# Minibinder mutants against an Onchocercidae IF rod domain-containing protein

Target, an IF rod domain-containing protein from Onchocercidae (possibly one domain of it): MILLQNDAQLKILNEEVMSLRERHQKITAQLSNEPGVFLIYAKTIIRLEDEIRKIGAQVNKWIRELTEISKARTKLEVQFICLRSDIRLSTVDIEMANMDIDRIELNYRQLWNDFLYNNNSNNSEFVSNDNNSN

Starting minibinder: MLTREERRRRYRRARRRIRRLLREHDESGGEDSSEEALLEIFRAAAALGQAALDFLEAGDYEALEEASEEEDD

Computed backbone of the complex, before any changes:
């Protein structure tokens, strides 16, 4: 059920309040009627007041529920921001690790090239076809 | 244009008044059936209804609930 038609729900609520006001005015306008009906009209107005109180309580219940939903949404938003930050930090760590790997690979290639060049000083077969790849 | 405090005061006064008048009417067994007594009961009820509506029209639903619950005796 979509409760986000708040404008439509507020409009319906306002129409109910206007209807209650109209009913109250119609009943109270009976002052010129026979005294014997005054008690009946009074009891009718008291019953109408009970309806008014129930509407107010129902609206307060809805407001409390919406407040809890808003708090939960805010909590989730904060958690999402924190998670996004953690992902960014992890991404930086991965990038730094990749840079370290690249440095290690370059050093290894340098040591390998030095080994080939120096180790073959007494063996001319390997010197003749050096790979100059870096 | 009533303040929240004035709405609460009028509601509690009206509720107390109507309860008293209805109790007195019931205790008399209807002997207090003068036109003026019945009109007073009707006007007290009308004031209660008006006071409750004033809360709803002001959008002050919390104050209405509180005022209706504060009355114990």
């Amino acid at each position: 059920m979509i409760l986000l038609q708040n404008d439509a729900q507020l409009k319906i609520l306002n129409e109910e309040v206007m209807s209650l006001r109209e009913r109250h005015q119609k009943i109270t306008a009976q002052l010129s009627n026979e005294p014997g009906v005054f008690l009946i009209y009074a009891k009718t107005i008291i019953r109408l007041e009970d309806e008014i109180r129930k509407i107010g309580a129902q609206v307060n219940k809805w407001i409390r529920e919406l407040t809890e939903i808003s708090k939960a949404r805010t909590k989730l938003e904060v958690q999402f921001i924190c998670l996004r930050s953690d992902i960014r930090l992890s991404t930086v760590d991965i990038e730094m690790a990749n840079m370290d790997i690249d440095r290690i690979e370059l050093n290894y290639r340098q040591l390998w090239n030095d080994f080939l060049y120096n180790n073959n000083s007494n063996n001319s077969e390997f010197v003749s076809n050096d790979n100059n790849s870096n | 244009m009533l303040t929240r405090e004035e709405r609460r005061r009028r509601y509690r006064r009206a509720r107390r008044r109507i309860r008293r008048l209805l109790r007195e009417h019931d205790e008399s067994g209807g002997e207090d059936s003068s036109e003026e007594a019945l009109l007073e009961i009707f006007r007290a009820a009308a004031a209660l209804g008006q006071a409750a509506l004033d809360f709803l029209e002001a959008g002050d639903y919390e104050a209405l609930e509180e005022a209706s619950e504060e009355e114990d005796d």

The site was mostly helical, running from target L13 to R64. Binder helix 2 lay along hydrophobic target residues, including F38, I45 and I52, and met target R21 with polar side chains. Binder helix 3 reached target R53 to R64, and helix 1 touched target L39, I46 and E49. All structures and changes in binding were computed, not measured.

## 1. I41K, A45L, L56Y

This mutant was a far poorer predicted binder and was dropped. Binder I41 had grazed target L39 and A42, binder A45 had packed on target A42 and I45, and binder L56 on target V17 and I52. No reliable pose emerged. Extra bulk or charge on this hydrophobic face of helix 2 may have prevented a close fit.

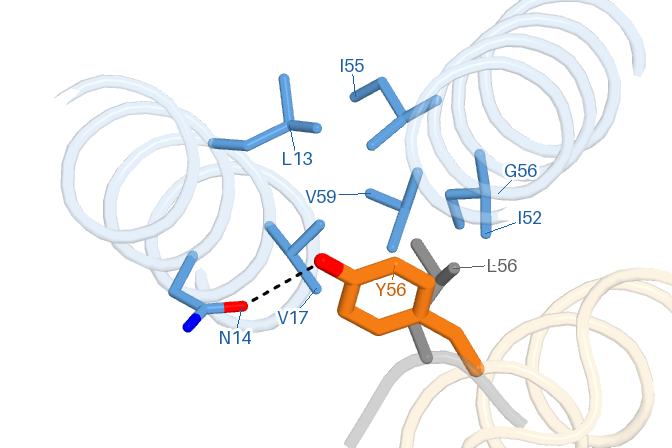
L56Y near target V17 and I52, with the old side chain gray, the new one orange and target residues blue. Throughout, dashed lines are the polar contacts of just the one model drawn; the text goes by what most predictions agree on, which may be fewer bonds.

## 2. E35V, L38D

The modelled interaction got much stronger, and this became the best design so far. At the start of helix 2, binder E35 had packed only on target P35, whereas valine also reached target E34 and F38. Binder D38 gave up leucine's contact with target P35, kept target F38 and hydrogen-bonded to the backbone of target G36. The pair plausibly suited a loop offering both nonpolar surface and exposed backbone.

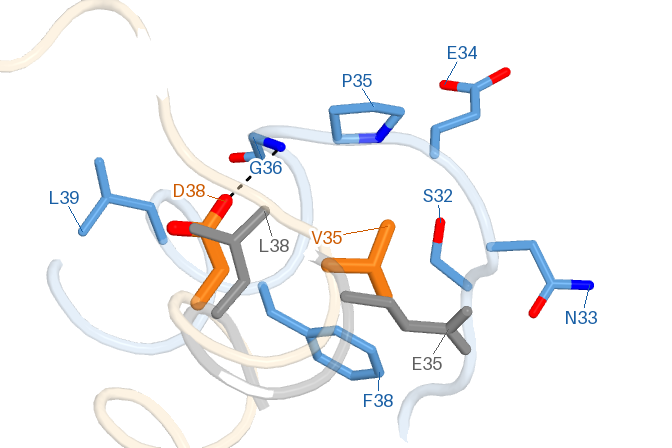
E35V and L38D beside target E34, P35, G36 and F38.

## 3. L53E, L64Y

The calculation strongly disfavored this pair, and it was discarded. Binder L53 had nestled among target L20, R21, H24 and I52; glutamate kept only R21, forming a salt bridge. In helix 3, binder Y64 still packed on target I52 and R53 and added a hydrogen bond to target E49. The new polar contacts apparently could not repay the lost hydrophobic packing.

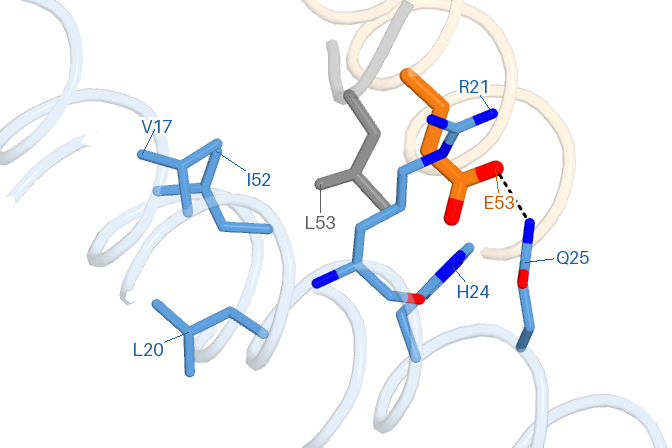
L53E among target L20, R21, H24 and I52.

## 4. S34T, F55I, D73R

This mutant was predicted to bind better and became the best design so far. None of these positions, two in loops and one in helix 2, touched the target steadily before or after. Elsewhere, binder E57, Y61 and L64 gained packing on target V17, N60 and G56, respectively. Any effect was presumably indirect.

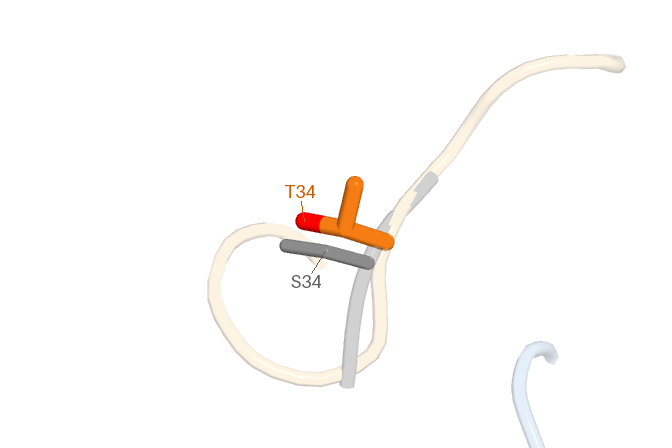
S34T, with no target residue close enough to be drawn.

## 5. E62D, E65H

Predicted binding was essentially unchanged, and neither replacement was kept. Binder position 62 in helix 3 only brushed target N60 either way. Binder H65 still packed on target N60 but lost glutamate's hydrogen bond to it, its contact with target A57 and its salt bridge to target R64. Those contacts seemed dispensable here.

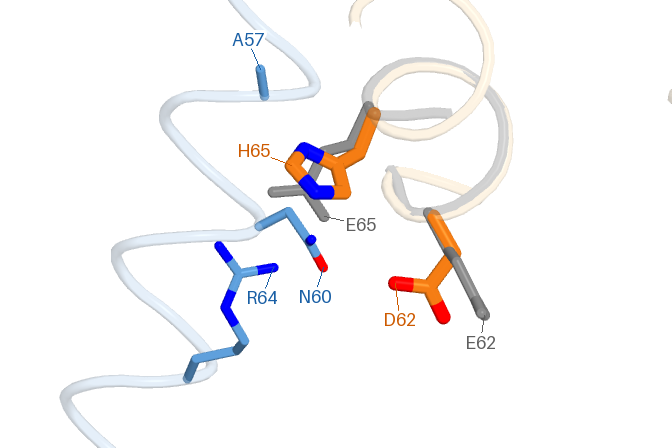
E65H and E62D near target A57, N60 and R64.

## 6. D54E, L64M, E65A

These replacements were expected to hurt and were set aside. Lengthening binder D54 in helix 2 lost its salt bridge to target R21, although the charge was the same. Binder M64 kept target R53 and G56 but lost I52, and binder A65 retained only packing. Since mutant 5 tolerated losing the polar contacts at 65, the other two replacements were likelier causes.

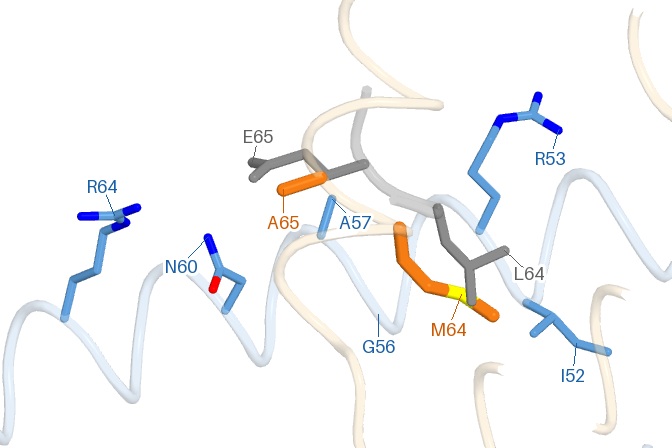
L64M and E65A facing target I52, R53, N60 and R64.

## 7. A46G, E57N

The modelled interaction got weaker, so the best design so far stood. Binder G46 lost alanine's backbone hydrogen bond to target H24, perhaps because glycine loosened helix 2. Neutral binder N57 lost glutamate's salt bridge to target R21 and its packing on target V17.

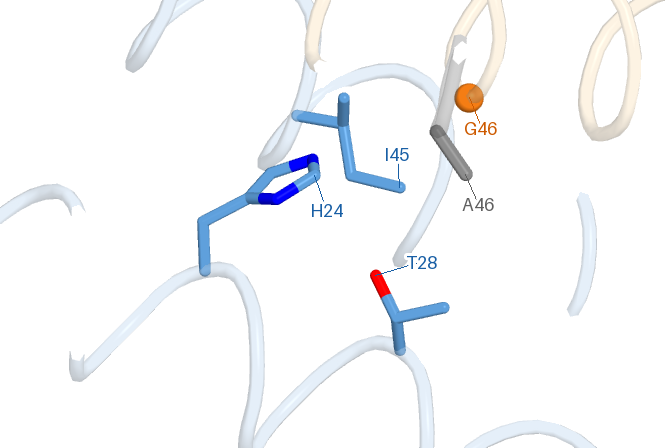
A46G near target H24, T28 and I45.

## 8. F42I, E57D, E62A

This mutant was predicted to bind far worse and was dropped. The ring of binder F42, in helix 2, had spanned target I27, T28, F38, Y41, A42 and I45; isoleucine reached only L31 and F38. Binder D57 lost target V17 but kept the salt bridge to target R21, and binder position 62 remained marginal. Losing the ring was the likeliest cause.

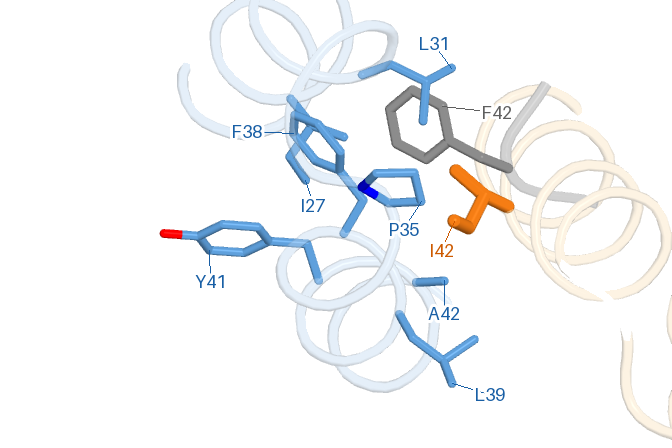
F42I among target I27, L31, F38, Y41 and A42.

## 9. A52M, E57Y

The pair was strongly disfavored by the calculation and went no further. Binder A52, in helix 2, had rested against target I52, while binder E57 had paired with target R21. No dependable pose remained to inspect. Methionine may have crowded a tight spot, and tyrosine removed a complementary charge.

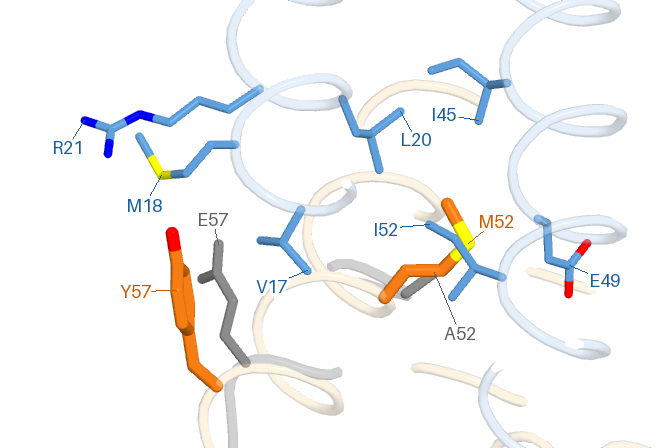
A52M and E57Y near target V17, R21 and I52.

## 10. I18P, S33A, Q50D

This mutant was a better predicted binder and became the best design so far. In helix 2, binder D50 turned glutamine's hydrogen bond with target R21 into a salt bridge, kept the backbone hydrogen bond to target H24 and added another bond to that histidine. Binder P18, in helix 1, largely lost contact with target I46, and binder A33, in a loop, lost a faint touch on target P35. The aspartate offered the clearest explanation, though it was never tested alone.

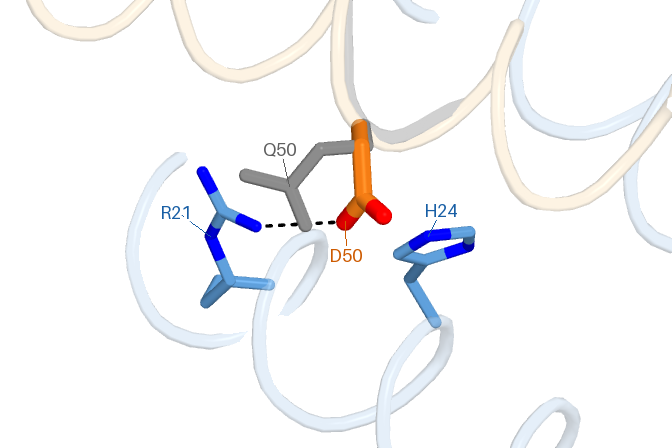
Q50D beside target R21 and H24.

## 11. A45N, L53I, E57D

Predicted binding was far worse, and the mutant was discarded. It had no trustworthy pose. Binder A45 had sat against target A42, I45 and I46, an unpromising place for a larger, polar asparagine. Isoleucine's branching may have fitted poorly where binder L53 met target L20 and I52, and binder D57 shortened an acid that had paired with target R21.

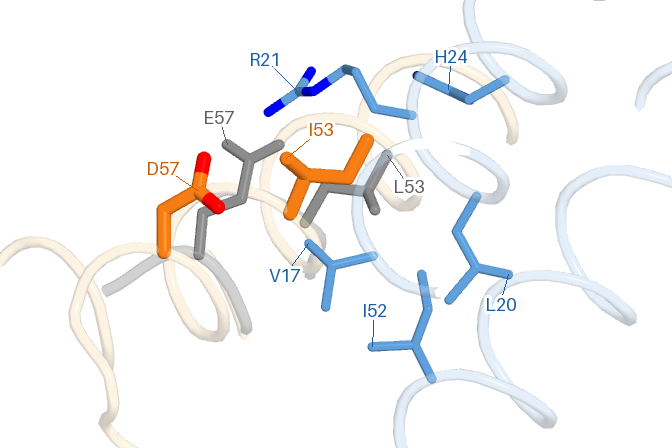
L53I and E57D near target L20, R21 and H24, with the mutant laid onto the earlier design's pose.

## 12. V35I, F42I, E71K

These replacements were expected to hurt greatly and were not kept. Binder I42 again reached only target L31 and F38. Binder I35 lost valine's packing on target P35 and F38, and binder K71, in helix 3, lost contact with target R53, possibly through charge repulsion. The resemblance to mutant 8 strengthened the case for phenylalanine at 42.

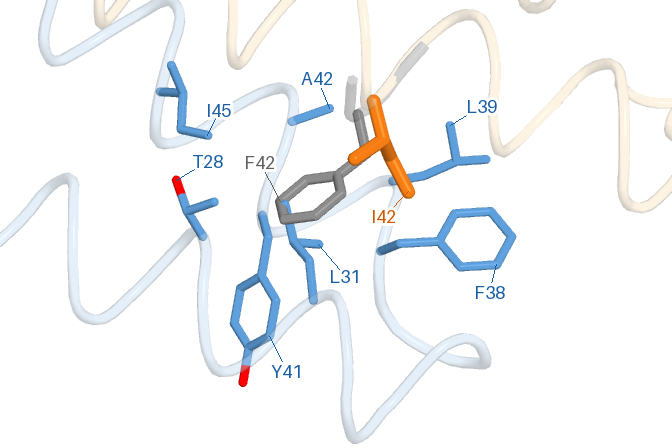
F42I near target L31, F38, Y41 and I45.

## 13. G49A, L53Y, E71M

The modelled interaction got much weaker, leaving the best design so far in place. Binder Y53 lost leucine's packing on target L20, R21, H24 and I52 and merely grazed target N14 and M18, suggesting that the ring did not fit. Binder position 49, in helix 2, made only faint contacts before and after, and binder M71 still packed on target R53.

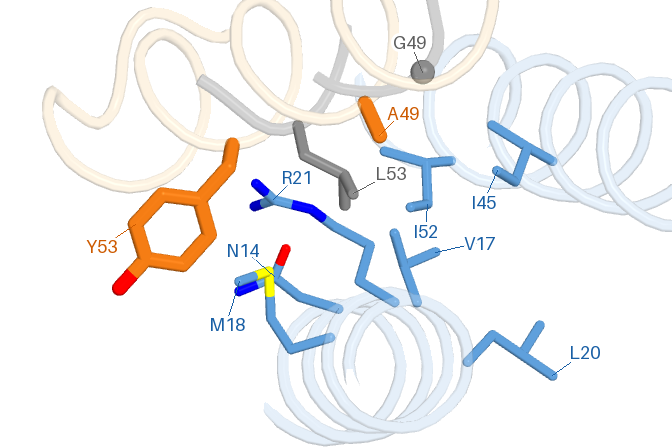
L53Y and G49A near target N14, M18, L20 and I52.

## 14. R15P, L64M

This was a much poorer predicted binder and was dropped. Binder M64 again lost target I52, and binder P15 lost arginine's slight contact with target E49. Binder Y11 also lost packing on target E49, and binder D50 its salt bridge to target R21. Proline may have distorted helix 1, although mutant 10 had accommodated one at position 18.

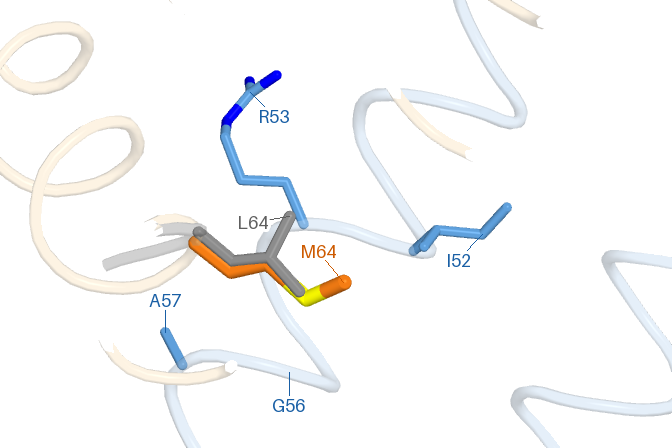
L64M beside target I52, R53 and G56.

## 15. A52R, L56I

The calculation strongly disfavored this mutant, which was also dropped. Binder A52 and L56 had both packed on target I52, with L56 reaching target V17 too. No pose could be assigned with confidence. As in mutant 9, a long side chain at 52 may have lacked room, though isoleucine could have contributed.

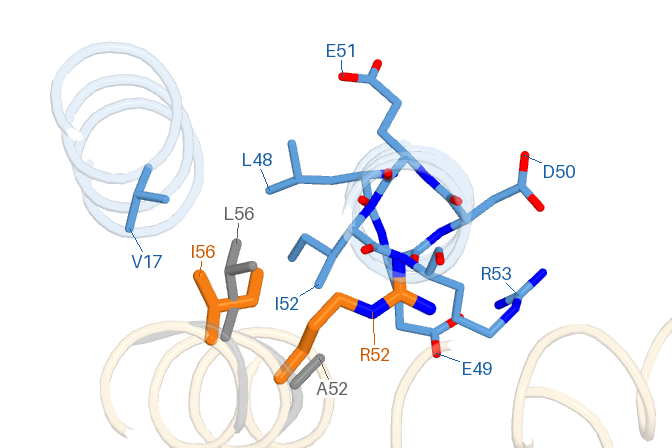
L56I and A52R near target V17 and I52, with the mutant laid onto the earlier design's pose.

## 16. L39F, A67V

The mutant was predicted to bind about as well and was not adopted. In helix 2, binder F39 packed on target F38 as leucine had. In helix 3, binder V67 lost alanine's contact with target R53. Binder R15 and E71 gained salt bridges to target E49 and R53, perhaps offsetting lost packing around R53.

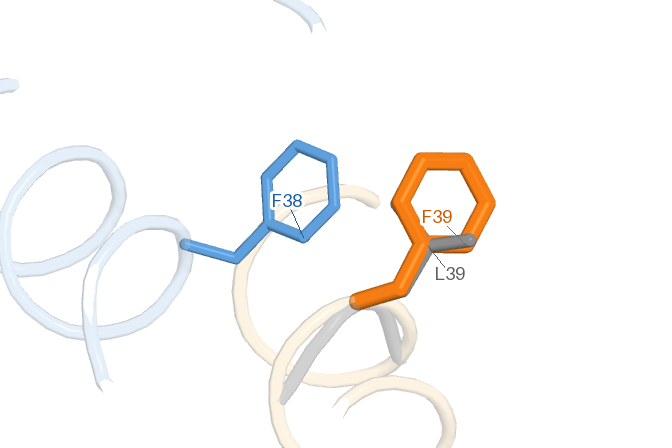
L39F against target F38.

## The final design

Mutant 10 was the best overall, a far better predicted binder than the start, with a confidently modelled interface. It carried I18P, S33A, S34T, E35V, L38D, Q50D, F55I and D73R.

Final sequence: MLTREERRRRYRRARRRPRRLLREHDESGGEDATVEADLEIFRAAAALGDAALDILEAGDYEALEEASEEEDR

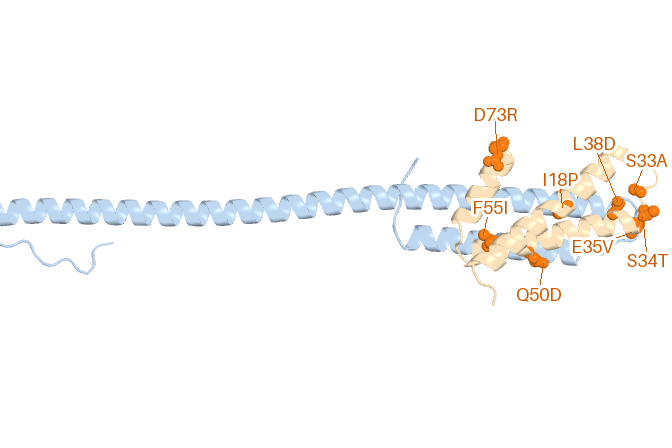
The final complex, with the target pale blue, the binder pale orange and side chains that differ from the start as orange spheres.

## What this target wants

Replacements always came in groups, so preferences at single positions were inferred. The predictions favored a hydrophobic core on binder helix 2: phenylalanine at 42 against target F38, Y41 and I45, leucines at 53 and 56 against target I52, and small alanines at 45 and 52. Binder L64 extended that packing from helix 3.

Around this core, they favored acids at binder 50, 54 and 57 facing target R21, and binder V35 and D38 against the target's P35–G36 loop. Binder positions 39, 62, 65 and 67 tolerated some change.

The calculations disfavored mutants that enlarged binder 45 or 52, replaced binder F42, L53, L56 or L64, put glycine at 46 or proline at 15, or gave up a salt bridge to target R21.